# Substitutions in a minibinder against a bacterial SDR family oxidoreductase

The target is a bacterial SDR family oxidoreductase.

Target sequence: MERRLEGKKALVYGGGTGIGFAIAQALAQEGASVFLSGRRKNVLDEAVAQLSNFGKAGSAPGDASRKEDVRRVTAAAYEFLGGLDTLVMSAGAAGRTSIFDTEPEEFQRIMDHTLMPAFLSVRYAASHLLAAGKASVIIISSTFGLIGRAERVAYCGAKAGVIGMVKSMALDFAPHNVRVNAMCPGYVETPLSLEVAKAEADPEAAIQAKRLMHPIPRAGKLEEMGELAVYLASDLSAFMTGQAIAIDGGYSSR

Starting binder sequence: GLFTEEQVLEVLETDLGNNDDDDAVDEIFEDLIEALDKRYPELDTEASAELILKVFLKWVASR

Modelled complex:
């Protein structure tokens, strides 16, 4: 069986849980060496143990909102991987942020933990991505980077800002064979989101409400996020850059 | 040291009380861990992970 990412060397921020882990797993299953980062060391250690079944996997803890952590993680990833040709940024923060009552500090917190990591991760990986000869950057935005949602002024701002940065970075990198794209998921079921649903008074109703958000009336699956990321990391997508790619069951089309 | 249920609930109520976006529970849980580390730097969020998750799930369900 041919593996689509044999020899690829991937740094995955937010790679210990959720969409980030699903992407890291899909890349590893396709032959990539993977290096994970996230805030919790024990979560990363567990994730690495699972990914090591597919090939070379490592990790370093860090806060992607902090310049010093991003510099250290990038250096550790480069050392471990022996190069760096694939970058995935899945870290982010969220919260209810009505324009009427959101304090500026809460607005800033969401920007610092969503928008700033997208900038920092690419900025400090740039020399390595250029040196690779061909590279791919995948940044996880959201359906709410494409369309609005009430009571999400900071989240929508940050996720739309990611899309704007992706376009600019893609143009800067295009002469150098480095592609930059955003993935814009809808609602995706994760292990934690299912645990939350089970804790609700009516778990079936909670799950169904999430599924009915989309014109395709189900949640997105983690493996669907992984498969799109594999395509974007692979040479099969060599003509795609600067794009905000919705994978949201049709939600943003309405 | 280990967290108590009361310490986790305190942080949930005071630091994350209005952060109840059920579409972003993964992010909210990470924010809880950060807030616990800030408020109680001497306690171990990794060693307390199961307790913290249990209290978080009860808190979400109670809203």
């Amino acid at each position: 069986m041919e593996r689509r990412l044999e020899g690829k060397k991937a740094l995955v921020y937010g790679g210990g849980t959720g969409i980030g882990f699903a992407i890291a797993q899909a890349l590893a299953q396709e032959g990539a060496s993977v290096f994970l980062s996230g805030r919790r060391k024990n979560v990363l250690d567990e994730a690495v143990a699972q990914l090591s079944n597919f090939g070379k996997a490592g990790s370093a803890p860090g806060d992607a909102s902090r310049k010093e952590d991003v510099r250290r993680v990038t250096a550790a990833a480069y050392e471990f991987l022996g190069g760096l040709d694939t970058l995935v940024m899945s870290a982010g923060a969220a919260g209810r942020t009505s324009i009427f009552d959101t304090e500026p500090e809460e607005f800033q917190r969401i920007m610092d933990h969503t928008l700033m990591p997208a900038f920092l991760s690419v900025r400090y990986a740039a020399s390595h991505l250029l040196a690779a000869g061909k590279a791919s950057v995948i940044i996880i935005s959201s359906t709410f980077g494409l369309i609005g949602r009430a009571e999400r002024v900071a989240y929508c701002g940050a996720k739309a800002g990611v899309i704007g940065m992706v376009k600019s970075m893609a143009l800067d990198f295009a002469p150098h064979n480095v592609r930059v794209n955003a993935m814009c998921p809808g609602y995706v079921e994760t292990p934690l989101s299912l645990e939350v649903a089970k804790a609700e008074a009516d778990p079936e109703a909670a799950i169904q409400a999430k599924r009915l958000m989309h014109p395709i009336p189900r949640a997105g699956k983690l493996e669907e996020m992984g498969e799109l990321a594999v395509y974007l990391a692979s040479d099969l997508s060599a003509f795609m850059t600067g794009q905000a790619i919705a994978i949201d069951g049709g939600y943003s089309s309405r | 040291g280990l967290f108590t249920e009361e310490q986790v609930l305190e942080v949930l109520e005071t630091d994350l009380g209005n952060n109840d976006d059920d579409d972003a529970v993964d992010e909210i849980f990470e924010d809880l861990i950060e807030a616990l580390d800030k408020r109680y730097p001497e306690l171990d969020t990794e060693a307390s992970a199961e307790l913290i998750l249990k209290v978080f799930l009860k808190w979400v369900a109670s809203r």

All structures and effects on binding described here are computed predictions, not measurements.

## F29Y

Binder F29, in helix 2, rests against target R40 and L192, and F29Y adds a hydroxyl to its ring. The mutant is predicted to bind about as tightly as the starting design, which remains the current lead. Y29 keeps L192 but leaves R40, suggesting that the ring's contact with the arginine is dispensable.

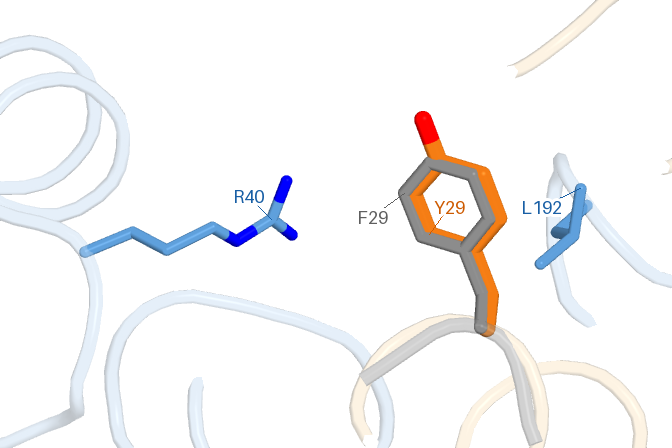
F29Y beside target R40 and L192, with the old side chain gray, the new one orange and target residues blue. In every panel, a dashed line is a polar contact in that particular model; some don't hold up in repeat predictions, and the text doesn't count them.

## N18Y/E30Q

Binder loop residue N18 grazes target R96, while E30 in helix 2 forms a salt bridge with target R40. If N18Y/E30Q is engineered into the binder, the target is expected to find it a looser partner. The mutant cannot be placed reliably. Losing the charge at position 30 is a plausible cause, but the bulky tyrosine may also contribute.

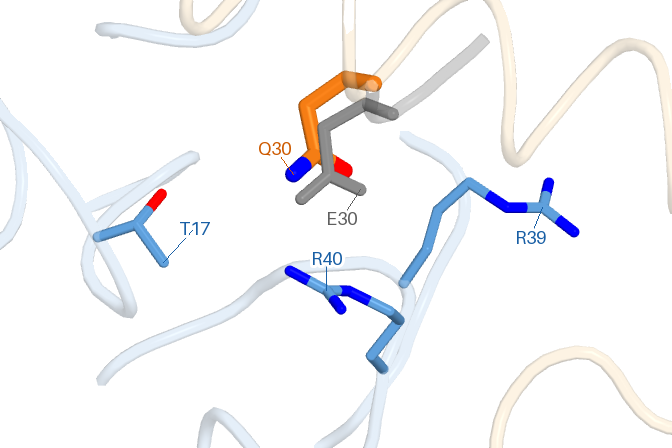
E30Q with target T17, R39 and R40.

## N19F/V60I

Binder loop residue N19 lightly touches target A94, G95, R96 and R109, and V60 in helix 3 lies against target V196. The computed verdict on N19F/V60I is essentially unchanged binding. F19 only brushes R96, and I60 keeps V196, so the added bulk apparently finds little new surface. Elsewhere, binder E27 gains a salt bridge to target K159, without evident net benefit.

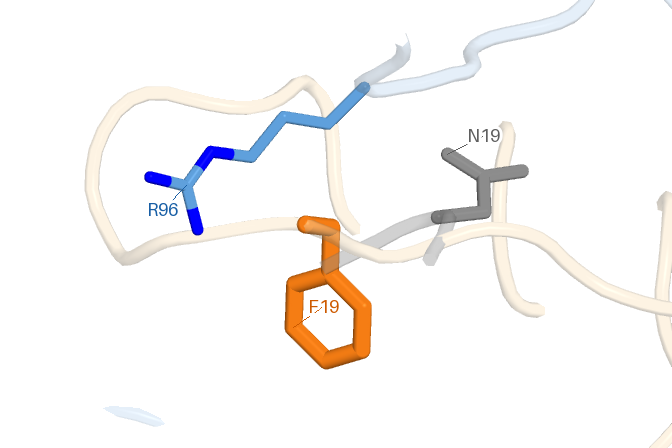
N19F near target R96, with the old binder laid onto the new pose.

## D26N/E30V

In binder helix 2, D26 hydrogen-bonds to target T190 and fits against T190 and L192, while E30 pairs with target R40. D26N/E30V is predicted to be strongly affinity-lowering, and no dependable pose emerges. Removing both carboxylates probably weakens the polar anchoring of this helix, although the effects of the substitutions cannot be separated.

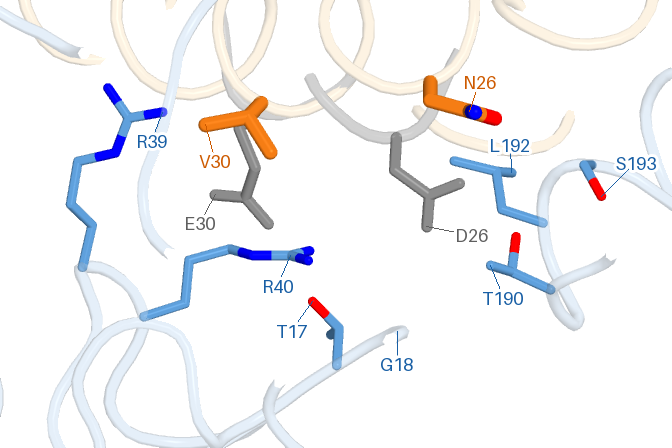
D26N/E30V laid onto the earlier design's pose, near target R39, R40, T190 and L192.

## E27I

Binder E27, in helix 2, lies along target G92, A93 and A94. With isoleucine in its place, modelled binding is about the same. I27 still covers A93 and A94, and nonpolar contact with these alanines may make up for whatever the glutamate provides.

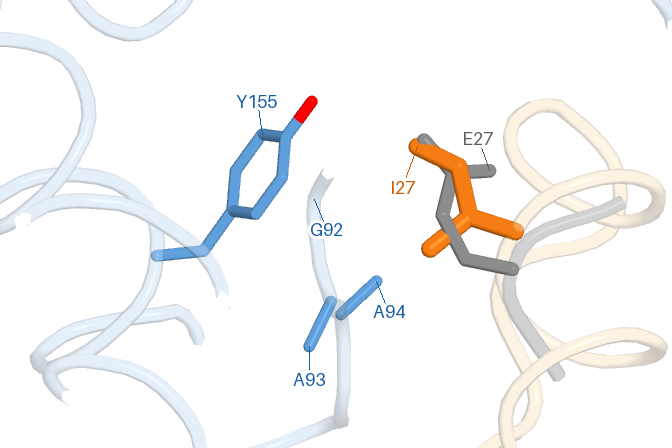
E27I with target G92, A93, A94 and Y155.

## D21E

Binder loop residue D21 forms salt bridges with target R149 and R152, and D21E lengthens it by a methylene group. This mutant is predicted to bind about as tightly as the current lead. E21 gives up the bridges and merely skims target K210, but binder E27 gains a hydrogen bond to target Y155 and a salt bridge to K159. These gains may offset the loss.

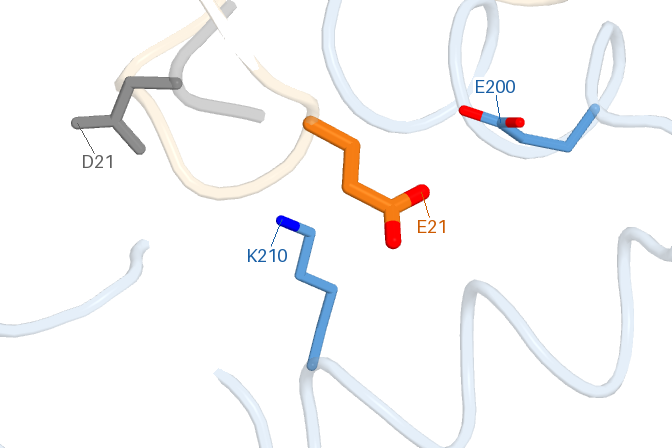
D21E with target E200 and K210, the old binder laid onto the new pose.

## A61M

Binder A61, near the end of helix 3, sits against target A199. Introducing A61M is expected to give the target a looser partner. The new contacts are uncertain, but a spot where alanine meets alanine may have too little room for methionine.

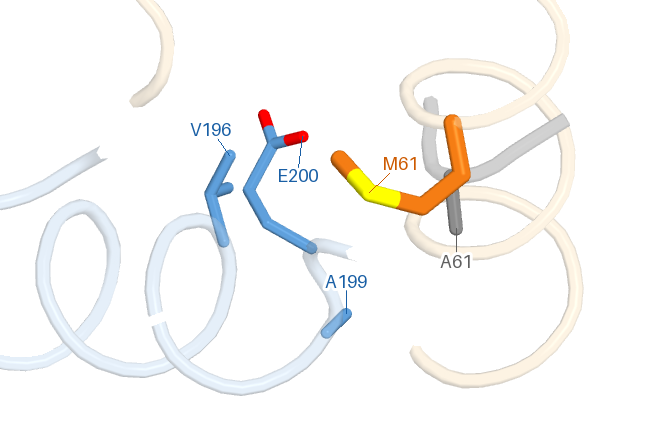
A61M with target V196, A199 and E200.

## L57V

Binder L57, in helix 3, contacts target E195 and V196. The predicted verdict on L57V is improved binding, and the mutant becomes the current lead. V57 keeps the same partners, while binder A61 now also reaches target E200. The shorter side chain may let helix 3 settle closer to the target helix.

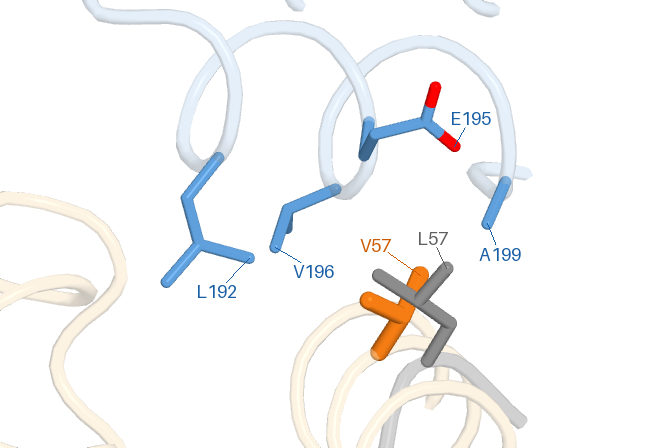
L57V with target L192, E195, V196 and A199.

## V25S/D26L

In binder helix 2, V25 nestles against target L192, S193 and V196, while D26 touches L192 and hydrogen-bonds to target T190. V25S/D26L is computed to be strongly affinity-lowering, with no trustworthy pose. It puts a polar group on a largely nonpolar patch and a hydrocarbon in place of a hydrogen-bond acceptor. Either mismatch could be responsible.

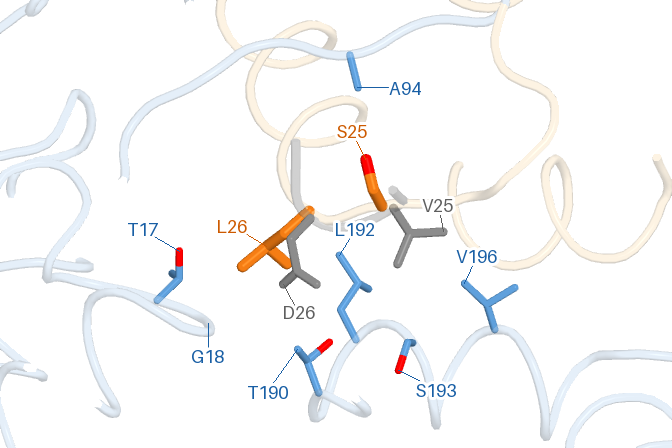
V25S/D26L laid onto the earlier design's pose, near target T190, L192, S193 and V196.

## D21T

In the current lead, loop residue D21 still pairs with target R149 and R152. With threonine there, modelled binding is worse. T21 makes no lasting contact, and the losses spread: binder D20 and D23 lose salt bridges to target R96 and K210, respectively, and binder V25 leaves target V196. Since glutamate is tolerated, negative charge here may help hold the loop against this basic surface.

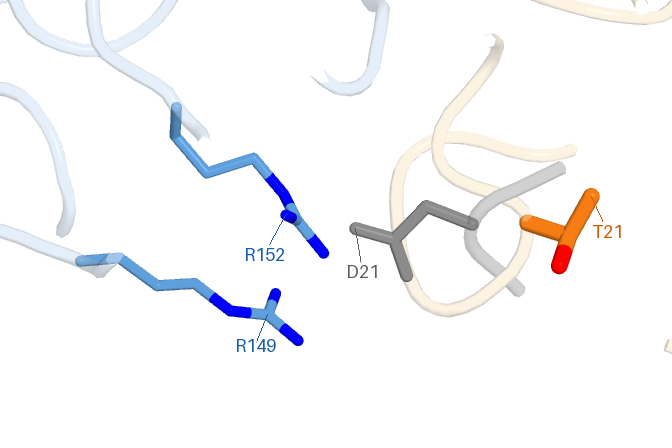
D21T with target R149 and R152.

## F29W/E46A

Binder F29 in helix 2 contacts target R40 and L192, and binder loop residue E46 leans on target N42. The F29W/E46A mutant is predicted to bind less tightly than the current lead. W29 retains only L192, and A46 has no stable partner. Because F29Y also leaves R40 without penalty, the likelier causes are tryptophan's bulk, the lost N42 contact, or both.

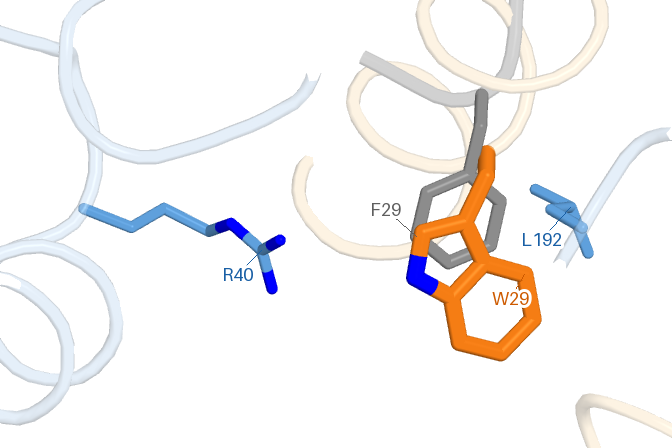
F29W with target R40 and L192.

## L53R

Binder L53, in helix 3, makes only glancing contact with target L192. If L53R is built in, the target is expected to find the binder a tighter partner, so it joins L57V in the current lead. R53 lies against L192 and forms a salt bridge with target E195. Arginine probably suits the site because its hydrocarbon stem can cover the leucine while its charged tip reaches the glutamate.

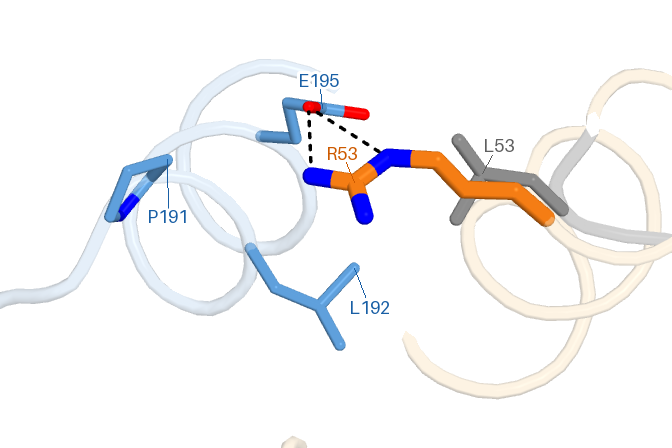
L53R with target P191, L192 and E195.

## D20V/I28S

Binder loop residue D20 forms a salt bridge with target R96, and I28 in helix 2 just reaches target A94. The computed verdict on D20V/I28S is improved binding, and both substitutions enter the current lead.

V20 and S28 only brush those same partners. However, binder N19 gains a backbone-to-backbone hydrogen bond with target R96 and contact with E106. Target R39 switches its salt bridge from binder D31 to E30, binder D22 is no longer near the like-charged target E200, and binder V25 leaves target V196. The benefit seems to come from rearrangement of the neighbors and cannot be assigned to either substitution alone.

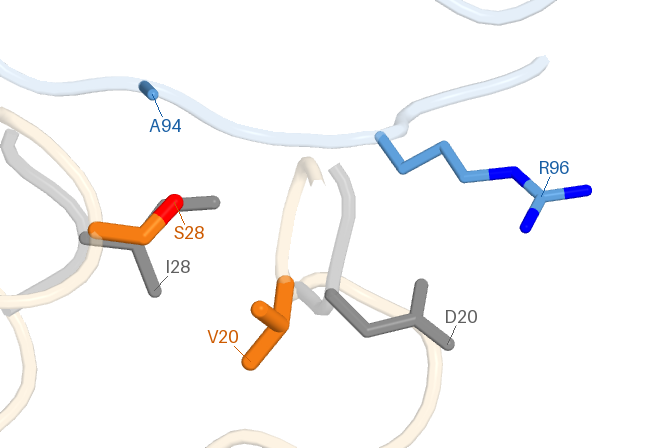
D20V/I28S with target A94 and R96.

## D21S/F29L

Binder loop residue D21 now pairs with target R152, and F29 in helix 2 rests on target L192. D21S/F29L is predicted to be affinity-lowering. L29 keeps L192, whereas S21 only grazes target A94, G95, R96 and R152. Binder D22 gains a salt bridge to R96, evidently too little to compensate. Loss of charge at position 21 would fit the D21T result, though the smaller side chain at 29 may share the blame.

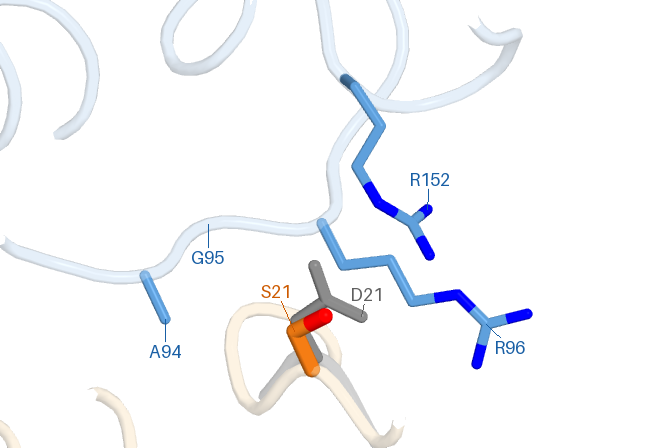
D21S with target A94, G95, R96 and R152.

## E46D

In the current lead, loop residue E46 lies against target R40, K41 and N42 and hydrogen-bonds to the K41 backbone. Shortening it to aspartate leaves modelled binding about the same. D46 contacts only N42, suggesting that glutamate's longer reach adds little.

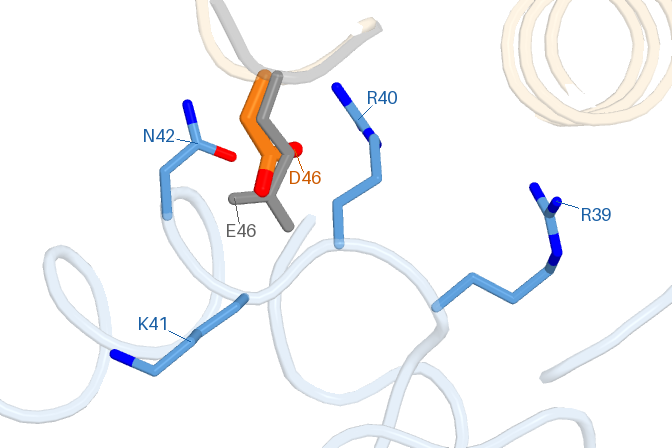
E46D with target R39, R40, K41 and N42.

## E46N

E46N replaces the same binder glutamate, which spans target R40 to N42, with a shorter, neutral amide. The mutant is predicted to bind about as tightly as the current lead, which is retained. N46 keeps target N42, and binder N19 picks up target T97. Charge therefore appears unnecessary at position 46.

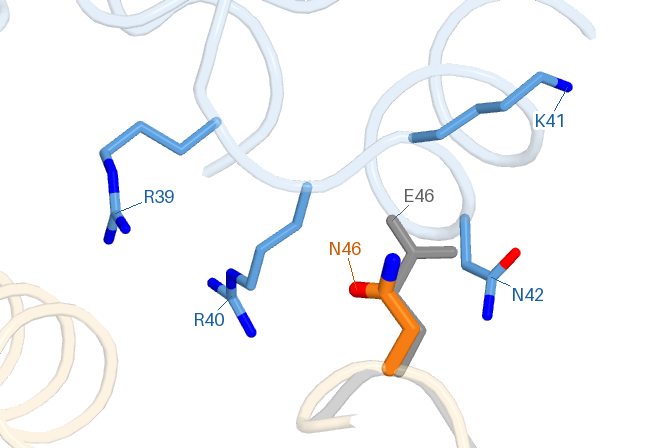
E46N with target R39, R40, K41 and N42.

## D20V/I28S/L53R/L57V

The best design of the series carries D20V/I28S/L53R/L57V. It is predicted to bind far better than the starting design, and its interface is modelled with confidence.

Final sequence: GLFTEEQVLEVLETDLGNNVDDDAVDESFEDLIEALDKRYPELDTEASAELIRKVFVKWVASR

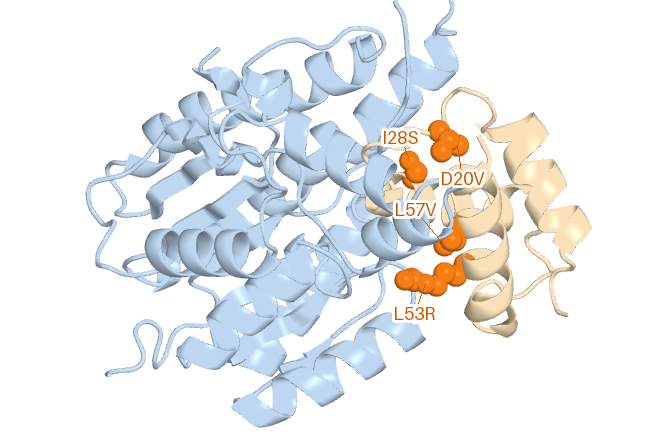
The final complex, with the target pale blue, the binder pale orange and the side chains that differ from the start as orange spheres.

The predictions favor a binder that presents acids to the target's basic surface. Binder D21 and D23 face the patch of target R149, R152 and K210, while E30, D31 and E34 face target R39, R40 and R109. Binder V25 and F29 supply nonpolar cover for target L192, beside the hydrogen bond from binder D26 to target T190. V25, D26 and E30 are best kept, although the evidence comes only from double mutants.

Along helix 3, the predictions favor arginine at 53 to reach target L192 and E195, compact valine at 57, and small alanine at 61. They also favor V20 and S28 as a pair, even at the cost of a salt bridge.

There is apparent latitude for isoleucine at binder positions 27 and 60, tyrosine at 29, and shorter polar residues at 46 that still touch target N42. The changes to avoid are a neutral residue at 21, a long side chain at 61, and combinations that strip the acids from positions 26 or 30.